Student: The target is a polymerase nucleotidyl transferase domain-containing protein from unclassified Candidatus Altiarchaeales, possibly just one domain of it. Its sequence is: MNHYKLAKGMAEDIKGRFGSEISSIVLFGSAAKGGENDESDIDLLVVSKQHLSKGLNDSIGKVLSKGVVPEVLNLTDVEFTRMKTLGSPLYFSIRDEGIKLC

The starting binder is a nanobody, numbered sequentially along its chain: QVQLQESGGGLVQAGGSLRLSCAASGSISSFDFLGWYRQAPGKQRELVAVIMNGATLYADSVKGRFTISRDNAKNTVYLQMDSLRPEDTAVYYCNAEYFGEDKGEYWGQGTQVTVSS

This is the structural model for those sequences.
Amino acid sequence: MNHYKLAKGMAEDIKGRFGSEISSIVLFGSAAKGGENDESDIDLLVVSKQHLSKGLNDSIGKVLSKGVVPEVLNLTDVEFTRMKTLGSPLYFSIRDEGIKLC
Amino acid sequence: QVQLQESGGGLVQAGGSLRLSCAASGSISSFDFLGWYRQAPGKQRELVAVIMNGATLYADSVKGRFTISRDNAKNTVYLQMDSLRPEDTAVYYCNAEYFGEDKGEYWGQGTQVTVSS
Repeated sequence: MNHYKLAKGMAEDIKGRFGSEISSIVLFGSAAKGGENDESDIDLLVVSKQHLSKGLNDSIGKVLSKGVVPEVLNLTDVEFTRMKTLGSPLYFSIRDEGIKLC
Repeated sequence: QVQLQESGGGLVQAGGSLRLSCAASGSISSFDFLGWYRQAPGKQRELVAVIMNGATLYADSVKGRFTISRDNAKNTVYLQMDSLRPEDTAVYYCNAEYFGEDKGEYWGQGTQVTVSS
């Protein structure tokens, strides 16, 4: 099972549901580094103008039904900007190893 | 490779204003972060202002006095500095960051701002 392909499909579904609310969707963690397997999780950052709601859970549910456990981090533009300015190790992992899906 | 060039620095009396500009050699609309940092002698570089998309973040020391903005058509980022104080004296650096497929972090050479009392 190609976790990148699943993540890309998730990103397209989220973008379709929320439109211009989405600033960026980034795949990170093991799938971004090419280390996926059937039991690997999908680690997805969704950056949006405001926090997202039920529609995000629906996108997660579609991937769960395919036997993959997605871990989705939703941050607003302001929250992600603060993560950068505070020098969070997670920010640098996303920046350096992440794959921007949209 | 994108190059950033700051301008607009100089000497100003306390209470005065300056506008810094940062011209980019390429499109700034593709960057994820655009910002201004400053470094006073003997101090670590510190955040002044950052913009991502439409969100802005300012250091507490400059809130209400400084405004970051951008003009995508001119590929330029601005820092409007009002009510300047001697403690704003520093070299100001423009910063841009992109984390798409061709990731990069870019800095200008800096422009000196000196605020006399």

Where is the site?

Tutor: It spans the target's helical stretch from Asp77 to Glu97, plus neighbouring strands and loops around Ser23, Lys49 and Lys100. Every structure and outcome here is a model's prediction, not an experimental finding. Each candidate is compared with the reference, the best design so far.

Student: How does Phe33→Glu in CDR1 affect the favourability of binding?

Tutor: It is predicted to drop sharply. The binder's Phe33 rests against target Phe80, Thr81, Lys84 and Tyr91, whereas the glutamate candidate has no reliable placement. That largely nonpolar patch probably suits a ring better than a charge.

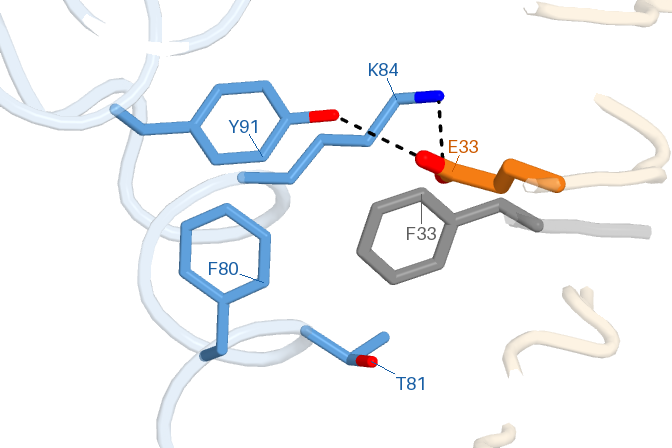
Phe33→Glu beside target Phe80, Thr81, Lys84 and Tyr91, with the old side chain gray, the new one orange and target residues blue. Throughout, dashed lines are the polar contacts of just the one model drawn; the description keeps to bonds found in a majority of the models.

Student: Should Phe33→Tyr bind worse than the reference?

Tutor: Yes, far worse by prediction. The ring remains, yet the binding position becomes uncertain. Perhaps the same patch has no room or partner for the added hydroxyl.

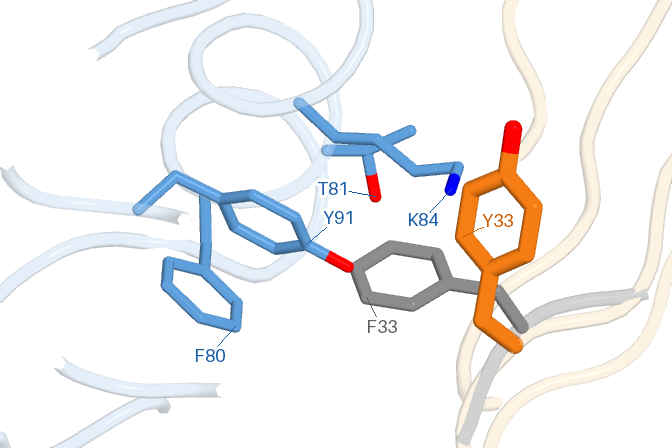
Phe33→Tyr with target Phe80, Thr81, Lys84 and Tyr91.

Student: If Met52→Leu in CDR2 were built, would it beat the reference?

Tutor: Probably not; it is expected to fall short. Methionine touches target Phe80, while leucine yields no dependable arrangement. Both are hydrophobic, so the flexible, unbranched chain may simply fit better.

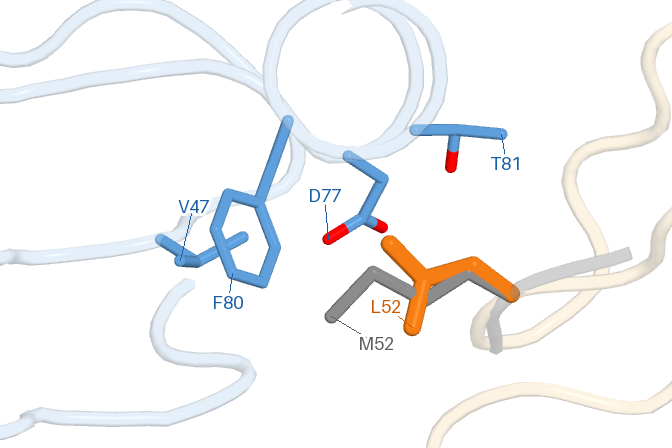
Met52→Leu near target Val47, Asp77, Phe80 and Thr81.

Student: What does Gly54→Thr + Leu57→Tyr, both in CDR2, do to binding?

Tutor: Predicted binding improves, making this the reference. The binder's position 57 trades target Thr81 and Arg82 for Thr85, while position 54 makes no lasting contact before or after. Binder Val50 moves from Thr81 to Lys84, and binder Asn53 settles against Asp77. The larger ring may reseat the loop, but neither replacement can be credited alone.

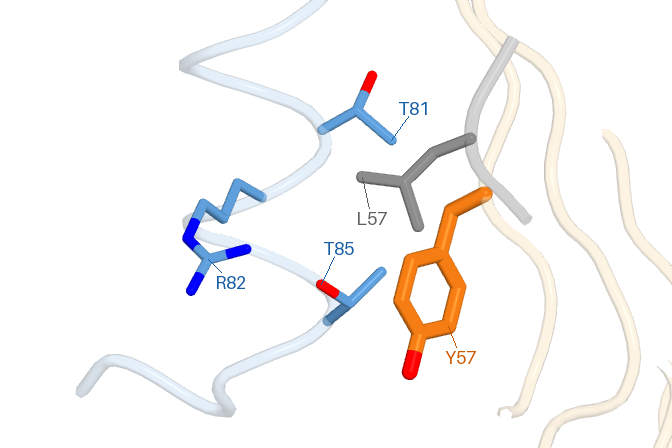
Leu57→Tyr with target Thr81, Arg82 and Thr85.

Student: Should Glu97→Leu in CDR3 weaken binding?

Tutor: No, it should bind better, and it becomes the reference. The glutamate forms salt bridges with target Lys84 and Arg95 and a hydrogen bond with Tyr91. Leucine instead nestles against Phe80, Lys84 and Arg95, plausibly using the nonpolar stems of those charged residues.

The binder also shifts. Its framework Tyr37 gains hydrogen bonds to target Lys84 and Thr85, while its Phe33 leaves Phe80 and Tyr91, so the benefit may extend beyond the leucine itself.

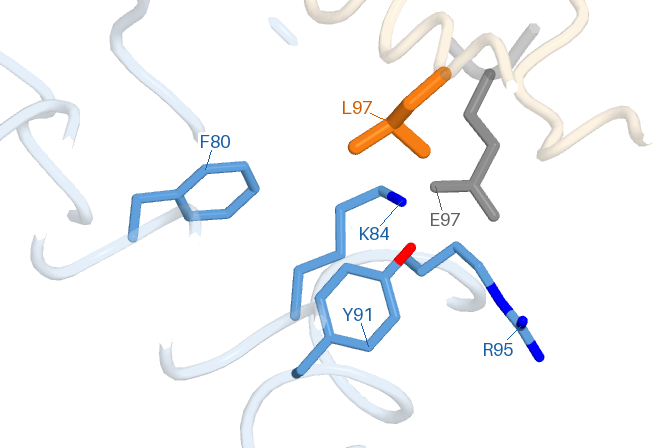
Glu97→Leu among target Phe80, Lys84, Tyr91 and Arg95.

Student: Would Tyr98→Asp in CDR3 outperform that reference?

Tutor: Most likely, yes, so it is carried forward. The tyrosine has no persistent target contact, and aspartate only grazes target Lys100. The backbone of binder Ser30 gains a hydrogen bond to that lysine, although binder Lys103 loses some packing. A negative charge near Lys100 may help, but so faint a contact leaves the reason uncertain.

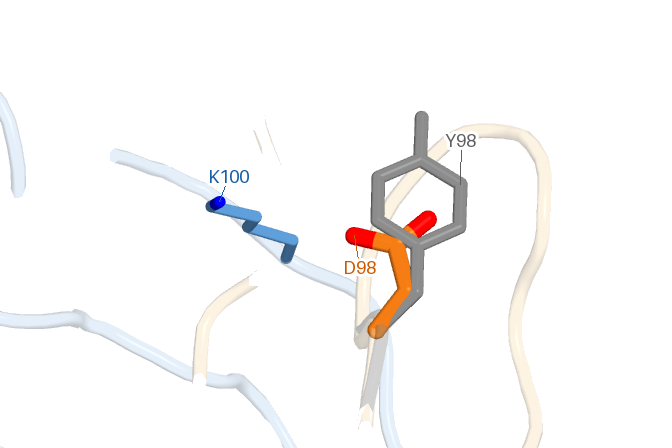
Tyr98→Asp near target Lys100.

Student: How does binding respond to Glu105→Ser in CDR3?

Tutor: Its computed favourability falls steeply. In the current reference, binder Glu105 makes salt bridges with target Lys84 and Arg95 and hydrogen-bonds to Tyr91, the role binder Glu97 has in the starting design. Short, neutral serine presumably cannot substitute, and no trustworthy complex emerges.

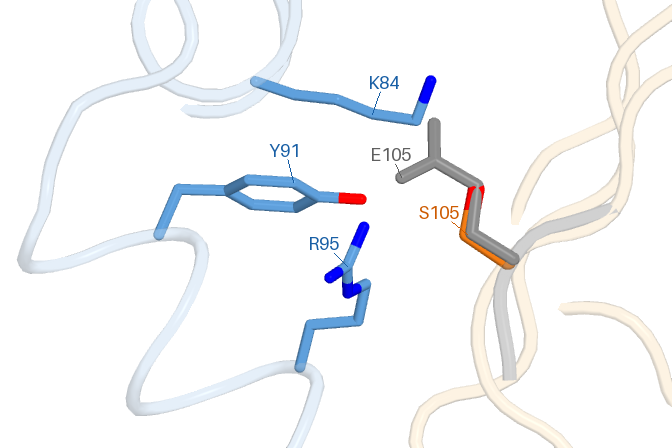
Glu105→Ser, overlaid on the reference pose, with target Lys84, Tyr91 and Arg95.

Student: Should Asn95→Glu + Glu105→Arg bind less well?

Tutor: Yes, the prediction is much worse. Binder Asn95 hydrogen-bonds to target Lys84, next to the Glu105 salt bridges, and the candidate cannot be placed with confidence. Arginine would face positive Lys84 and Arg95, a likely repulsion, though the replacements' separate effects are unknown.

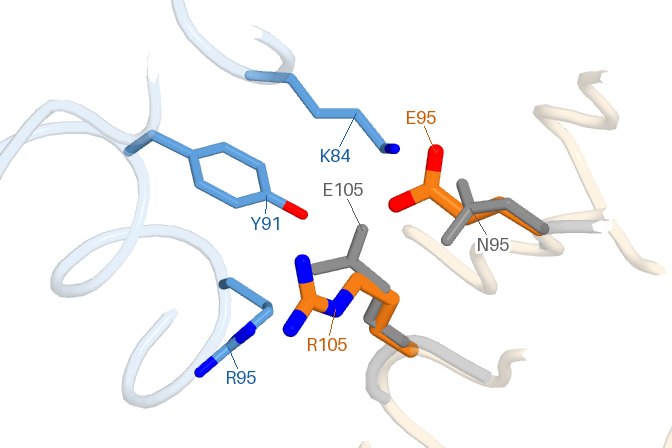
Asn95→Glu + Glu105→Arg, overlaid on the reference pose, with target Lys84, Tyr91 and Arg95.

Student: Would a candidate with Ala55→Lys in CDR2 beat the reference?

Tutor: Probably not; it is expected to fall far short. Alanine just brushes target Lys49, and with lysine the docking is unresolved. A long, positive chain could crowd or repel Lys49.

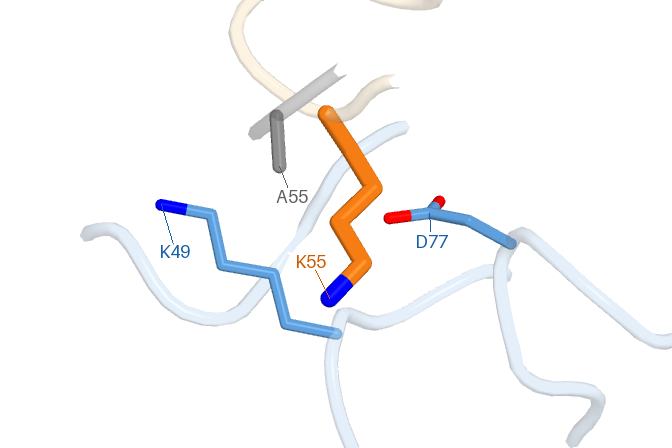
Ala55→Lys near target Lys49 and Asp77.

Student: What happens to binding with Leu97→Ile?

Tutor: The model has it weakening greatly. Leucine lies against target Phe80, Lys84 and Arg95, but its isomer gives no convincing fit. Isoleucine branches closer to the backbone, which suggests that shape matters here as well as hydrophobicity.

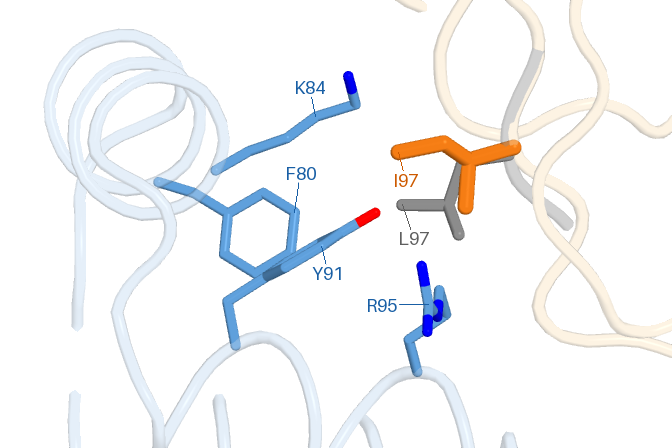
Leu97→Ile among target Phe80, Lys84, Tyr91 and Arg95.

Student: Should Phe33→Trp + Gly100→Gln do worse than the reference?

Tutor: Yes, it is predicted to bind far worse. Tryptophan keeps phenylalanine's contacts with target Thr81 and Lys84, reaches Phe80 and hydrogen-bonds to Thr81. Glutamine in CDR3, like glycine, only skims target Lys100. However, binder Ser30 loses its hydrogen bond to Lys100, and binder Lys103 loses its bond to the target's Gly98 backbone. Those losses may outweigh the local gains, and either replacement could be responsible.

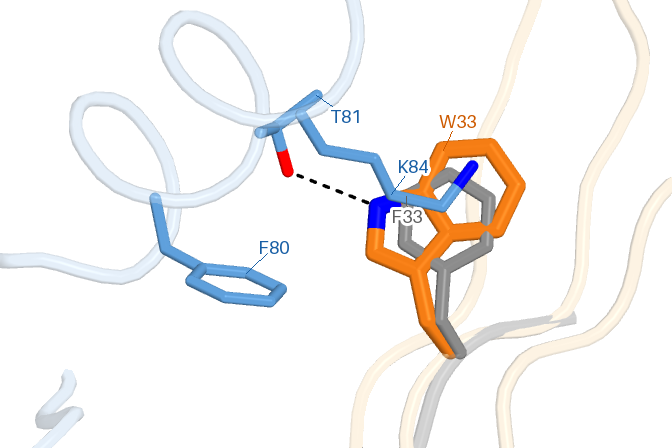
Phe33→Trp with target Phe80, Thr81 and Lys84.

Student: If built, would Thr54→Tyr come out ahead?

Tutor: Probably not; it should trail by a wide margin. In the present reference, binder Thr54 touches target Glu21, Ser23 and Lys49 and hydrogen-bonds to Ser23 and Asp77. Tyrosine lies along Ser20, Ile22 and Ser23 without those bonds, and the binder's Ser30 bond to Lys100 goes too. The ring seems too long to put its hydroxyl where threonine's sits.

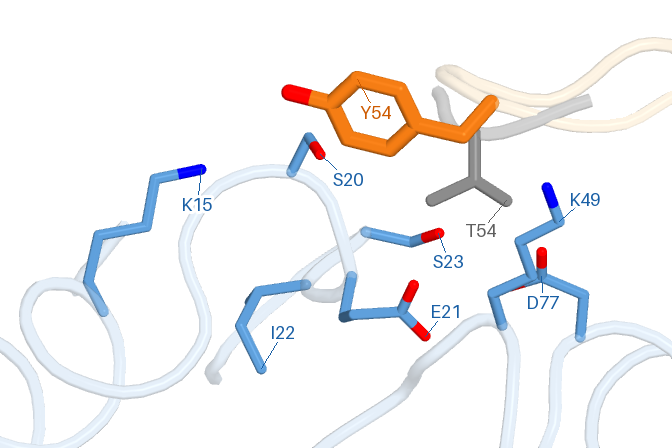
Thr54→Tyr near target Ser20, Glu21, Ile22, Ser23, Lys49 and Asp77.

Student: How does Phe33→Leu + Met52→Arg affect binding?

Tutor: It becomes much less favourable in the prediction. Binder Phe33 contacts target Thr81 and Lys84, and Met52 now meets Asp77. Arginine might seem a natural partner for that aspartate, but no credible bound arrangement appears. Losing the ring, adding a bulky charge, or both could be to blame.

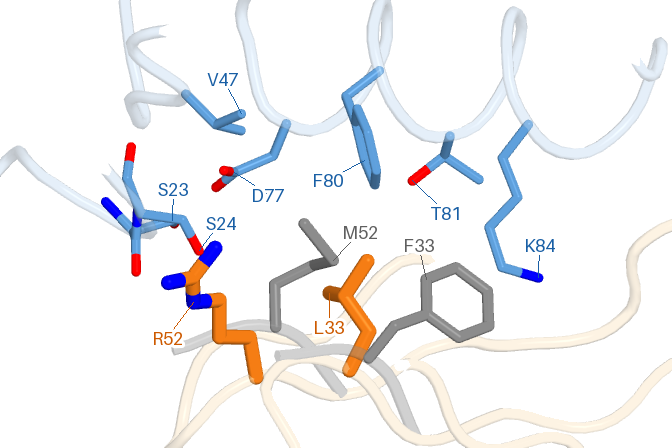
Phe33→Leu + Met52→Arg, overlaid on the reference pose, near target Asp77, Phe80, Thr81 and Lys84.

Student: Should Ser30→Arg + Gly100→Phe lose to the reference?

Tutor: Yes, heavily, according to the model. Binder Ser30 in CDR1 bonds to target Lys100 through its backbone, and binder Gly100 lightly touches the same lysine. The candidate's position is unclear. Arginine may repel Lys100, or phenylalanine may crowd the loop; the pair cannot tell us which.

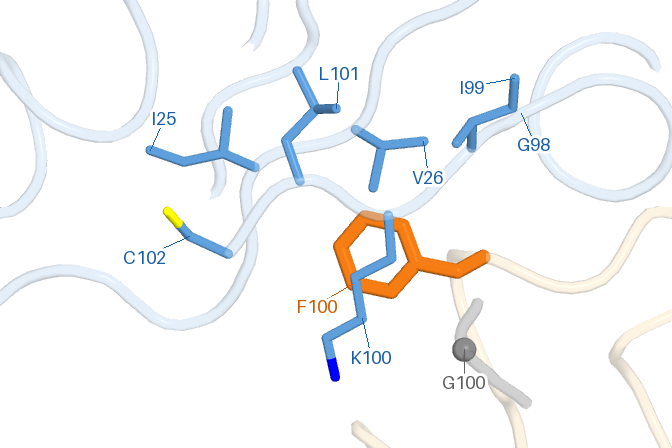
Gly100→Phe, overlaid on the reference pose, near target Val26, Gly98, Ile99 and Lys100.

Student: Would Phe99→Tyr in CDR3 beat the reference?

Tutor: Probably not; its expected binding is far weaker. Phenylalanine sits among target Val26, Phe80, Ile94 and Lys100, while tyrosine leaves the complex poorly defined. Burying a hydroxyl in such greasy surroundings is likely costly.

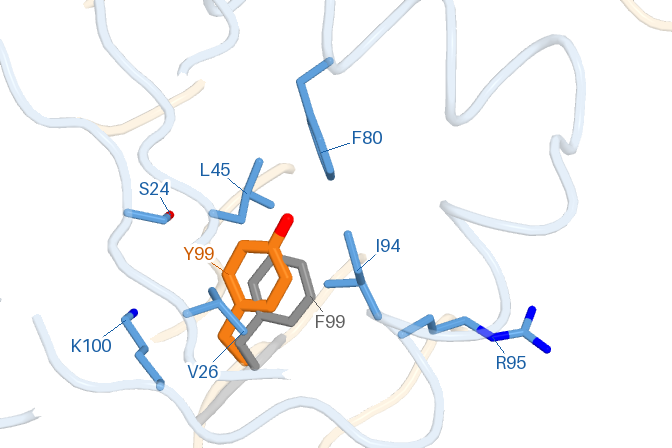
Phe99→Tyr, overlaid on the reference pose, among target Val26, Phe80, Ile94 and Lys100.

Student: What does Phe33→Leu + Leu97→Ile do to binding?

Tutor: Predicted favourability drops a long way. The original side chains cover target Phe80, Thr81, Lys84 and Arg95 between them, and the new pair gives no secure placement. Leu97→Ile is already very damaging alone, so this says little about leucine at the binder's position 33.

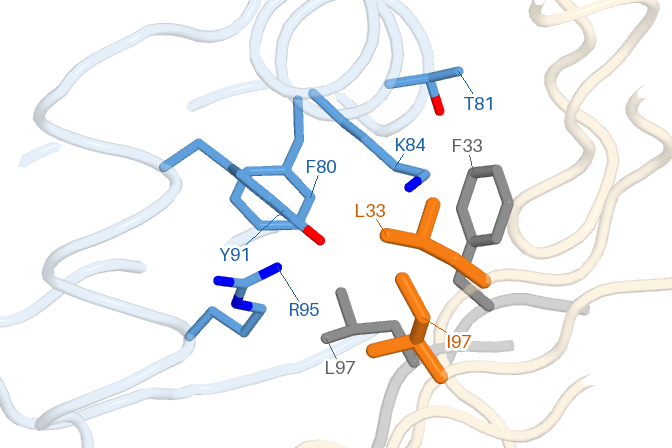
Phe33→Leu + Leu97→Ile with target Phe80, Thr81, Lys84, Tyr91 and Arg95.

Student: Should Tyr57→Arg bind worse than the reference?

Tutor: Yes, much worse by prediction. Tyrosine now leans on target Asp77 and Val78 and hydrogen-bonds to Asp77. Arginine keeps only Val78, forming no salt bridge. Binder Met52 gains Phe80 and Thr54 bonds to Lys49, but binder Asn53 and Thr54 lose their hydrogen bonds to target Ser23. The ring may help hold CDR2 in place.

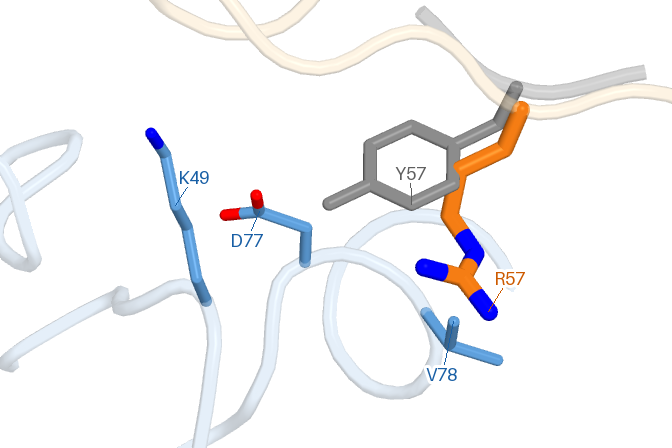
Tyr57→Arg near target Lys49, Asp77 and Val78.

Student: Which design is best overall?

Tutor: The one carrying Gly54→Thr + Leu57→Tyr + Glu97→Leu + Tyr98→Asp. It is predicted to bind far better than the start, with a confidently modelled interface: QVQLQESGGGLVQAGGSLRLSCAASGSISSFDFLGWYRQAPGKQRELVAVIMNTATYYADSVKGRFTISRDNAKNTVYLQMDSLRPEDTAVYYCNALDFGEDKGEYWGQGTQVTVSS

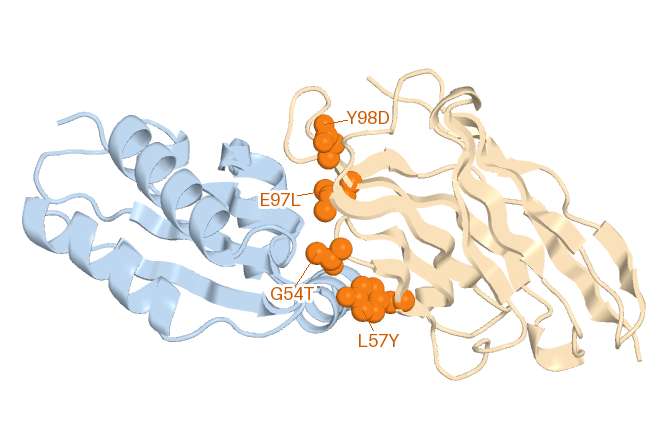
The final complex, with the target pale blue, the binder pale orange and side chains that differ from the start as orange spheres.

Student: So what does this target want from a binder?

Tutor: The predictions favor closely fitting nonpolar side chains around the target's Phe80 and Lys84 helix: phenylalanine at binder positions 33 and 99, and leucine at 97. Methionine is preferred to leucine at 52.

Around that core, they favor polar partners. Binder Glu105 meets target Lys84, Tyr91 and Arg95, supported by binder Tyr37 and Asn95 at Lys84. A small hydroxyl residue at 54 and tyrosine at 57 engage target Asp77, with the former also bonding to Ser23. Binder Asp32 pairs with target Lys100, and aspartate is favored nearby at 98.

They argue against hydroxyls on the binder's rings at 33 and 99, a charge at 33, isoleucine at 97, a bulky ring at 54, positive side chains at 55 or 57, and giving up the negative charge at 105.